# Mutating a minibinder against a nucleotide kinase

The starting design is a helical minibinder of 64 residues, set against a nucleotide kinase from the Terrabacteria group.

Target sequence: MKNLIIVGGTMGVGKTATCRELQKILPRNVFLDGDWCWDMHPFVVTDETIAMVEGNITHLLNSFLACSEFENIIFCWVLHEQKILDNLIAKLNLDNYTTYSFSLVSNKQALSERLNRDISAGKRERDIIERSTARIPLYDELDTVKIDVSTISPADAAQRITEHMADVQANLANKK

Starting binder: MTEEEFKRYFIERFSYLGFMARLIAEALIYIGDDEEKARKLLRYLGLDYLAEEIMEIYEEYISR

Modelled complex:
Amino acid sequence: MKNLIIVGGTMGVGKTATCRELQKILPRNVFLDGDWCWDMHPFVVTDETIAMVEGNITHLLNSFLACSEFENIIFCWVLHEQKILDNLIAKLNLDNYTTYSFSLVSNKQALSERLNRDISAGKRERDIIERSTARIPLYDELDTVKIDVSTISPADAAQRITEHMADVQANLANKK
Amino acid sequence: MTEEEFKRYFIERFSYLGFMARLIAEALIYIGDDEEKARKLLRYLGLDYLAEEIMEIYEEYISR
Repeated sequence: MKNLIIVGGTMGVGKTATCRELQKILPRNVFLDGDWCWDMHPFVVTDETIAMVEGNITHLLNSFLACSEFENIIFCWVLHEQKILDNLIAKLNLDNYTTYSFSLVSNKQALSERLNRDISAGKRERDIIERSTARIPLYDELDTVKIDVSTISPADAAQRITEHMADVQANLANKK
Repeated sequence: MTEEEFKRYFIERFSYLGFMARLIAEALIYIGDDEEKARKLLRYLGLDYLAEEIMEIYEEYISR
């Protein structure tokens, strides 16, 4: 069985690091970070560049899905809206694939600790922490498996992802 | 501060954003004195939670 593993989350939550740890565990894999498709100068976001980048991402993912050398395709991107996730999946050829969608989530304290390092360095003393943590619930309503990374490492997060995949595969094997 | 100083400062301050820290800094330099466009960029990237901090640094840069 071949797998597509989608890892969403805010910038700074540890998506790329978690996916790099997944690469150490999963056999015959390829990893695409959607942010790499924005590597342009100047960095300009318009309806046209959005359509181009999303088209390039779906083209690359479909090329990986079609390649017989890979068993595990790993993709990470911010994916903070259900519409974005749905539109992506709708454009992929997922015949013979099991698709897993995860969101890495972090609590207010863990995110605040990252921001506090900057504040302690004399950069900010305002209520930035409160405004920043107001956006944490964005991922709660998505149709994804949530992995709380507040107190665990990227390696631990990757291990939880593989454990979920193993549970799903075991359930599929038990079904008639 | 100069463009080069702003870029270095931003990348160091937001190094946990990885690859995107450089792209965002370069985009803000390119956008120049257009706060609405800068905020639209940050919203698209899902960076609302950092927007006020980023915008304050950006405004200090453009108002030099």

Binder helices 2 and 3 cover a largely hydrophobic patch formed by target M11, W38, F43 and V45, while the binder's loops flank target M11. Salt bridges lie around this patch, including one from binder R22 to target D39. All structures and binding changes here are computed, not measured.

Each mutant is made from the incumbent, the best design so far, and its mutations are kept only where stated. Residues belong to the binder unless marked as the target's.

## R13->S + L45->N + D48->L

Honestly, this mutant looks like a step backward in predicted binding. In the incumbent, R13 and D48 form salt bridges with target D118 and R135, and L45 rests against target M11 and F43. The mutant has no reliable pose, so its contacts are unknown. Either the lost charges or a polar amide in the hydrophobic patch could be responsible.

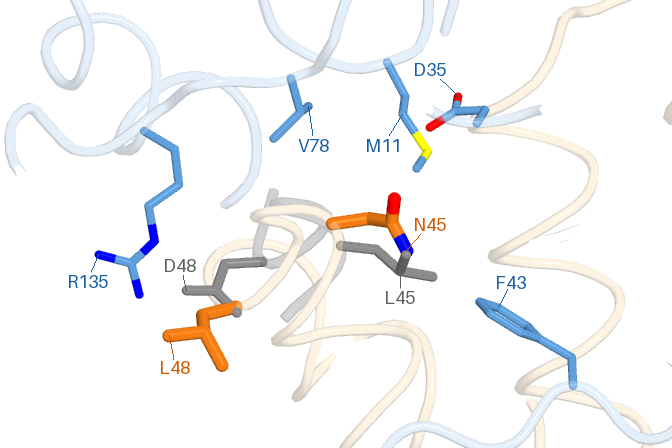
L45->N and D48->L are laid onto the earlier pose near target M11, F43 and R135, with old side chains gray, new ones orange and target residues blue. Only one of the repeated predictions is pictured each time, with dashes for its possible hydrogen bonds; some don't hold up in repeat predictions, and the text doesn't count them.

## L45->M + E52->S

Seemingly, this mutant's predicted affinity is about the same as the incumbent's. Methionine, also hydrophobic, keeps leucine's contacts with target M11 and F43. S52 loses touch with target R131, and nearby packing against target S132 and R135 lapses, apparently at little net cost.

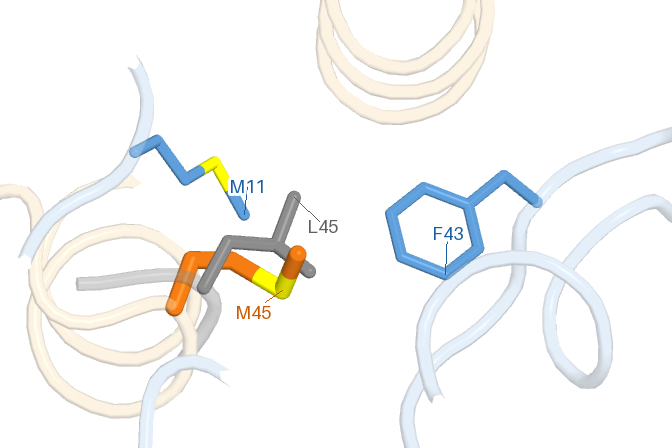
L45->M is shown beside target M11 and F43.

## L17->F + L41->A + L50->V

With these mutations, the binder's modelled hold is essentially unchanged. F17 still meets target M11, A41 keeps target V45 but loses target F43, and V50 no longer reaches target L115. A flat result can hide effects that cancel.

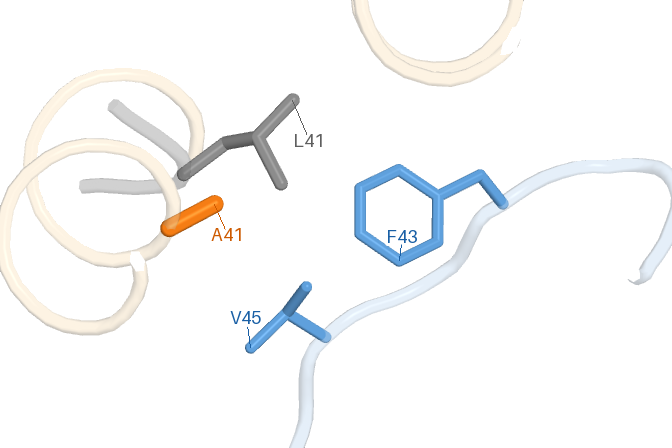
L41->A is shown with target F43 and V45.

## L17->F

For predicted binding, L17->F alone is strongly beneficial, and this mutant becomes the incumbent. The loop residue lies against target M11 before and after, but a broad aromatic ring may fit the methionine better. Elsewhere, I24 gains contact with target M11 and E26 with target H41, while Y49 trades its hydrogen bond to the target M11 backbone for packing against target T10. By inference, L41->A and L50->V together masked this gain in the previous mutant.

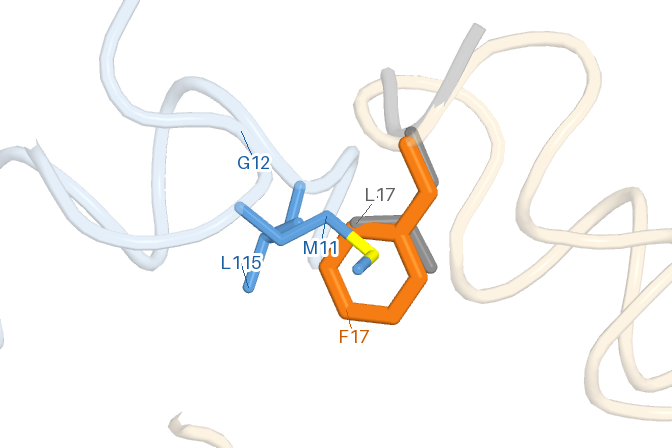
L17->F is shown near target M11, G12 and L115.

## E26->D + A27->G + E53->D

If these mutations were made, binding would be expected to improve, so they are carried forward. D26 still touches target H41 but loses the hydrogen bond, and G27 gives up most of alanine's contact with target F43. D53 meets target I128, where E53 had no stable partner, and L23 gains contact with target W38 and D39. Smaller side chains may let helix 2 settle closer, though no single mutation can be credited.

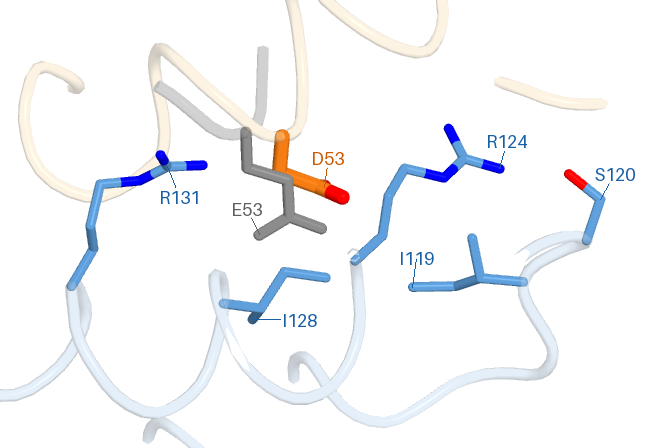
E53->D is shown near target R124, I128 and R131.

## F17->T

Honestly, the F17->T mutant looks like a large step backward in the prediction. Threonine loses the ring's steady contact with target M11, and new hydrogen bonds from D26 and Y44 do not compensate. This loop position appears to need hydrophobic bulk.

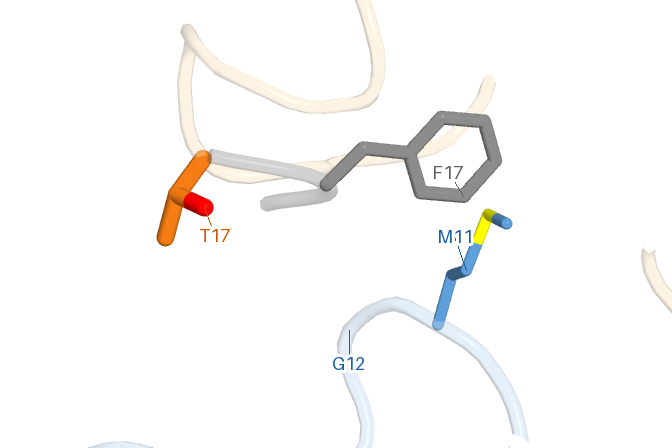
F17->T is shown beside target M11 and G12.

## L45->F

Seemingly, the L45->F mutant's computed affinity roughly matches the incumbent's. The ring keeps target M11 and F43 and also reaches target W38 and V45. However, M20 loses target F43, and L23 loses target W38 and D39, so the extra bulk may simply displace its neighbours.

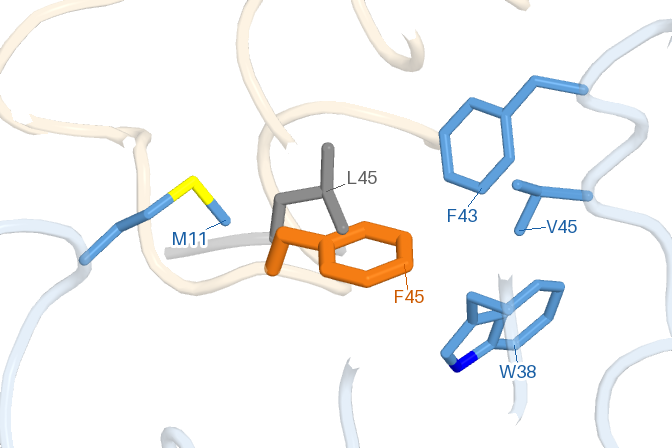
L45->F is shown among target M11, W38, F43 and V45.

## Y16->W + F17->N

With this pair, the predicted hold on the target loosens. Y16 lay against target G12 and R114, whereas W16 turns to target M11, which polar N17 no longer engages. A ring next door apparently does not replace the one at position 17.

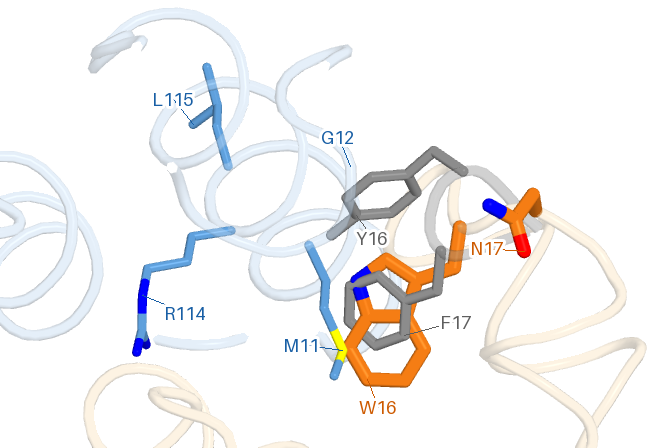
Y16->W and F17->N are shown with target M11, G12 and R114.

## M20->Q + Y44->I + E60->F

For computed binding, this combination is highly detrimental. Q20 keeps target M11 and hydrogen-bonds to target D35 but loses target F43. I44 retains target I50 while letting go of target W38 and V45. Position 60 has little contact before or after. The pose shifts, and thinner coverage of the hydrophobic patch is a plausible cause.

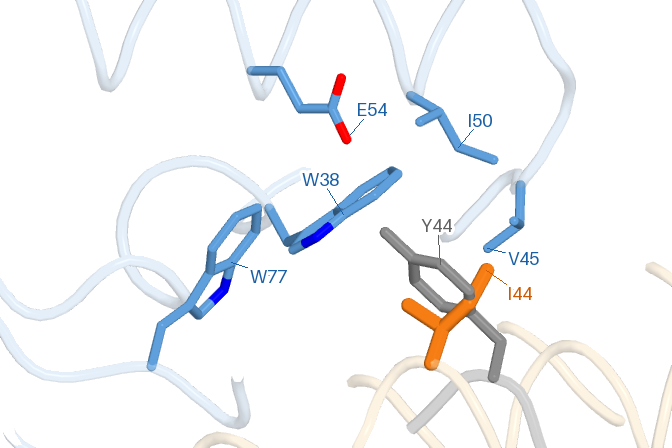
Y44->I is shown near target W38, V45 and I50.

## L23->T

If L23->T were made, binding would be severely compromised, according to the prediction. From helix 2, leucine spans target W38, D39 and F43, while the shorter, more polar threonine reaches only target F43. The salt bridge from R22 to target D39 also disappears, suggesting that L23 helps seat its neighbours.

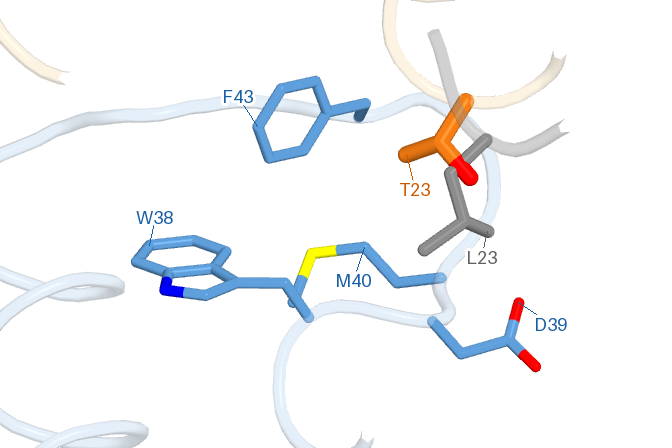
L23->T is shown with target W38, D39 and F43.

## Y16->S + L41->A

Honestly, this mutant looks like an improvement in predicted binding, and it becomes the incumbent. S16 leaves target R114 and only grazes target G12, while A41 keeps target V45 but not target F43. Meanwhile M20 reaches target W38, and Y44 meets target I84 and hydrogen-bonds to target E54. Trimming these side chains may let others fit better, though the two effects are not separated.

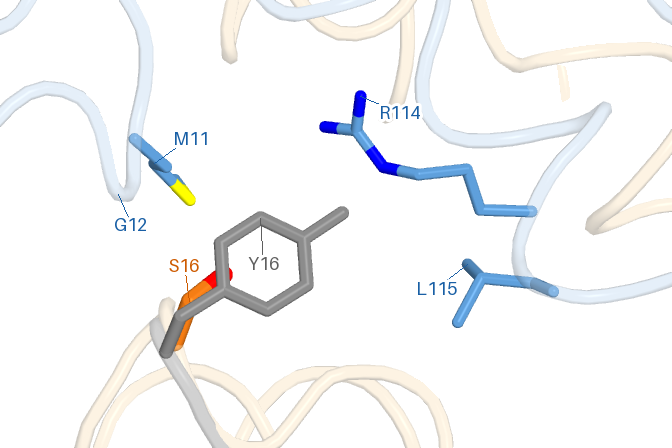
Y16->S is shown near target M11, G12 and R114.

## R22->H + L45->F + Y49->I

Seemingly, this mutant's predicted affinity is lower than the incumbent's. H22 loses the salt bridge to target D39, position 49 moves from target T10 to target R131, and F45 gains target W38 as M20 and L23 lose it. Since L45->F was neutral in an earlier incumbent, the other mutations are the likelier causes.

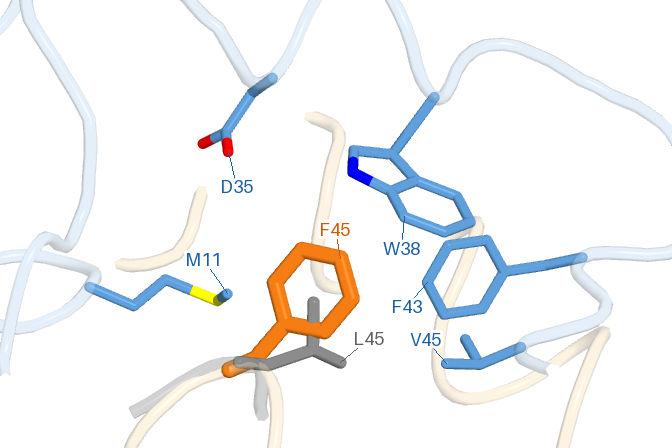
L45->F is shown with target M11, W38 and F43.

## Y44->G

With Y44->G, the modelled hold loosens sharply. From helix 3, tyrosine nestles among target W38, V45, I50 and I84 and hydrogen-bonds to target E54. Glycine merely brushes target V45 and I50, presumably leaving empty a pocket that suits a ring with a polar tip.

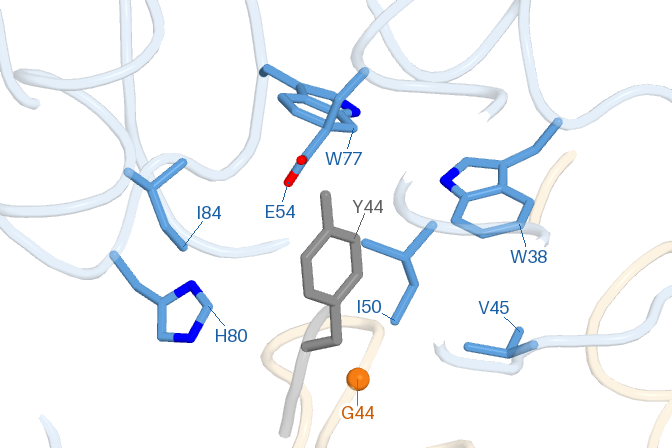
Y44->G is shown among target W38, V45, I50, E54 and I84.

## D26->W + R43->S + Y44->E

For predicted binding, these mutations are very detrimental. In the incumbent, D26 skims target H41, the R43 backbone hydrogen-bonds to target H80, and Y44 fills its pocket. No trustworthy pose emerges for the mutant. One possibility is that glutamate fares poorly among hydrophobic residues and near acidic target E54.

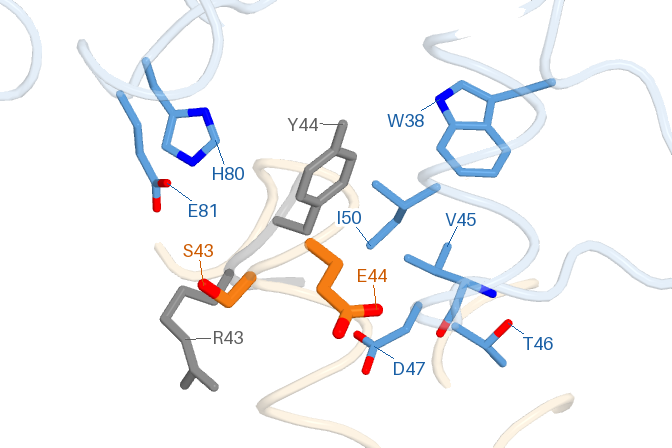
Y44->E and R43->S are overlaid on the earlier pose near target W38, V45, I50 and H80.

## S16->Y + A41->F + Y49->E

If these mutations were made, binding would be expected to suffer greatly. Y16 regains target G12 and R114, and F41 adds target F43. Position 49 leaves target T10 for target I136 and a salt bridge with target K108. The pose shifts and Y44 loses target E54 and I84, so the new contacts may come at the expense of more useful ones.

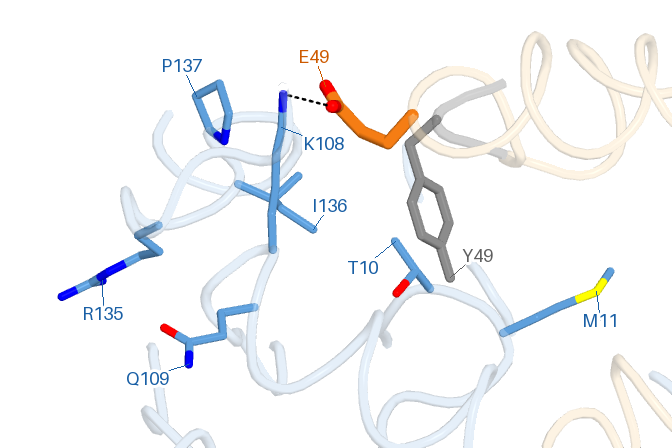
Y49->E is shown with target T10, K108 and I136.

## F19->Y

Honestly, the F19->Y mutant looks like a step backward in computed binding. The helix 2 ring stays against target D35 and W36 and now hydrogen-bonds to their backbone, but it loses target D39. Those bonds may not repay the cost of stripping water from the hydroxyl.

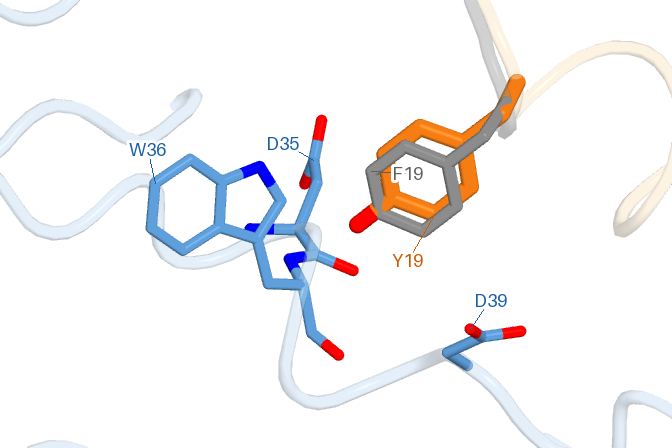
F19->Y is shown beside target D35, W36 and D39.

## G46->T

Seemingly, the G46->T mutant's predicted affinity is far below the incumbent's. Glycine hardly contacts target V78, H80 and L138, whereas threonine presses against the first two and forms a backbone hydrogen bond to target R135. Yet M20, I24 and R43 lose target W38, M11 and H80, respectively. The loop probably needs glycine's small size or backbone freedom.

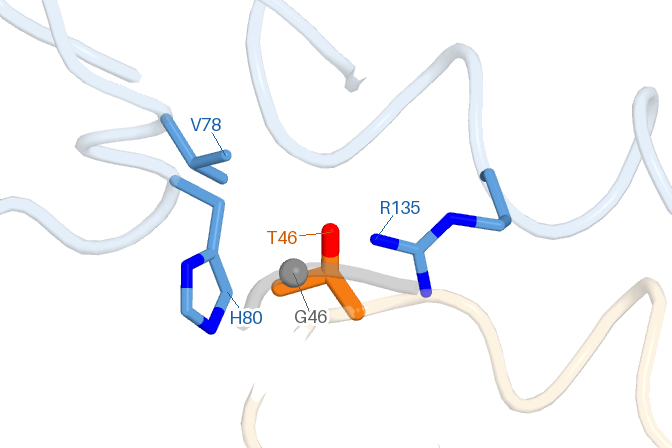
G46->T is shown with target V78, H80 and R135.

## Y49->Q

With Y49->Q, the computed hold loosens greatly. Tyrosine leans on target T10, while glutamine finds no lasting partner. M20 also loses target W38 and Y44 loses target I84, hinting that this loop ring steadies the wider interface.

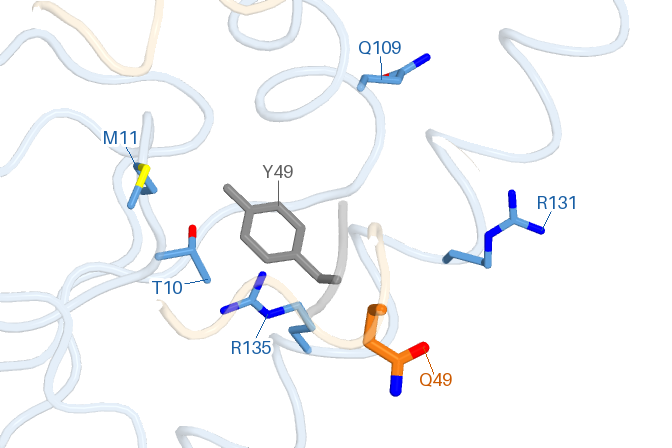
Y49->Q is shown near target T10, M11 and R135.

## L23->E + Y44->G + Y49->E

For predicted binding, this set is severely detrimental. It replaces the leucine against target W38 and F43, the pocket tyrosine beside target E54, and the ring on target T10. The mutant cannot be placed with confidence, but the result agrees with the losses from single mutations at each position.

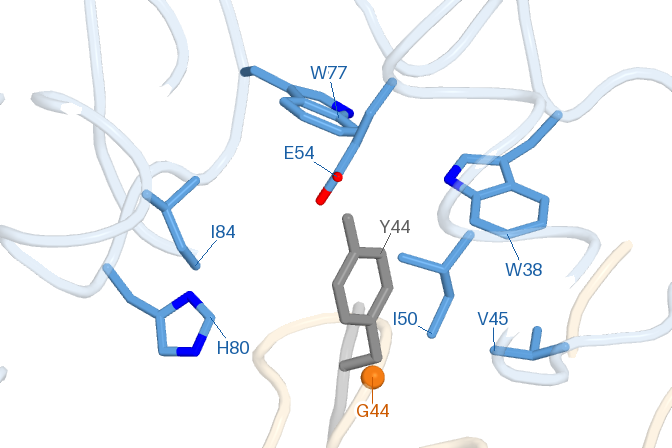
Y44->G is overlaid on the earlier pose among target W38, I50, E54 and I84.

## The resulting design

The best design overall carries Y16->S + L17->F + E26->D + A27->G + L41->A + E53->D. It is predicted to bind far better than the start, with a confidently modelled interface.

Final binder: MTEEEFKRYFIERFSSFGFMARLIADGLIYIGDDEEKARKALRYLGLDYLAEDIMEIYEEYISR

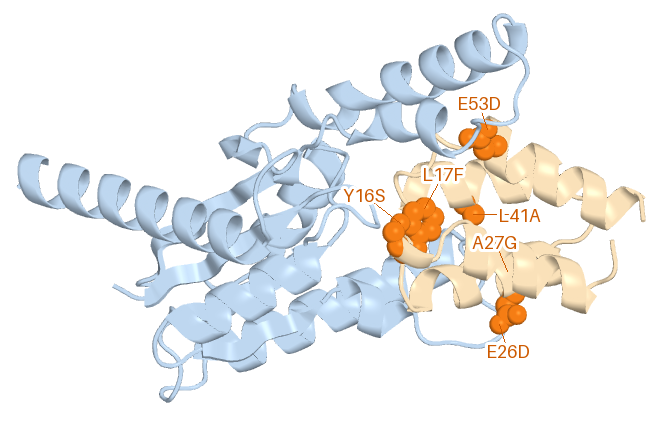
The whole final complex shows the target in pale blue and the binder in pale orange, with side chains that differ from the start as orange spheres.

## What this target wants

The predictions favor hydrophobic coverage of target M11, W38 and F43, with phenylalanine at binder position 17 and leucine at 23, supported by M20, I24 and L45. They favor tyrosine at 44, filling the pocket beside target E54, and at 49, against target T10. Position 19 does better with phenylalanine than tyrosine, and 46 with glycine than threonine. Salt bridges from R22, K40 and D53 to target D39, D47 and R131 border the interface, though their individual worth is untested.

Small residues at 16, 27 and 41 are favored in the combinations tried, and position 45 accepts methionine or phenylalanine without gain. The predictions argue against small or polar replacements for F17, L23, Y44 and Y49, and against adding contacts at the edge that disturb the central packing.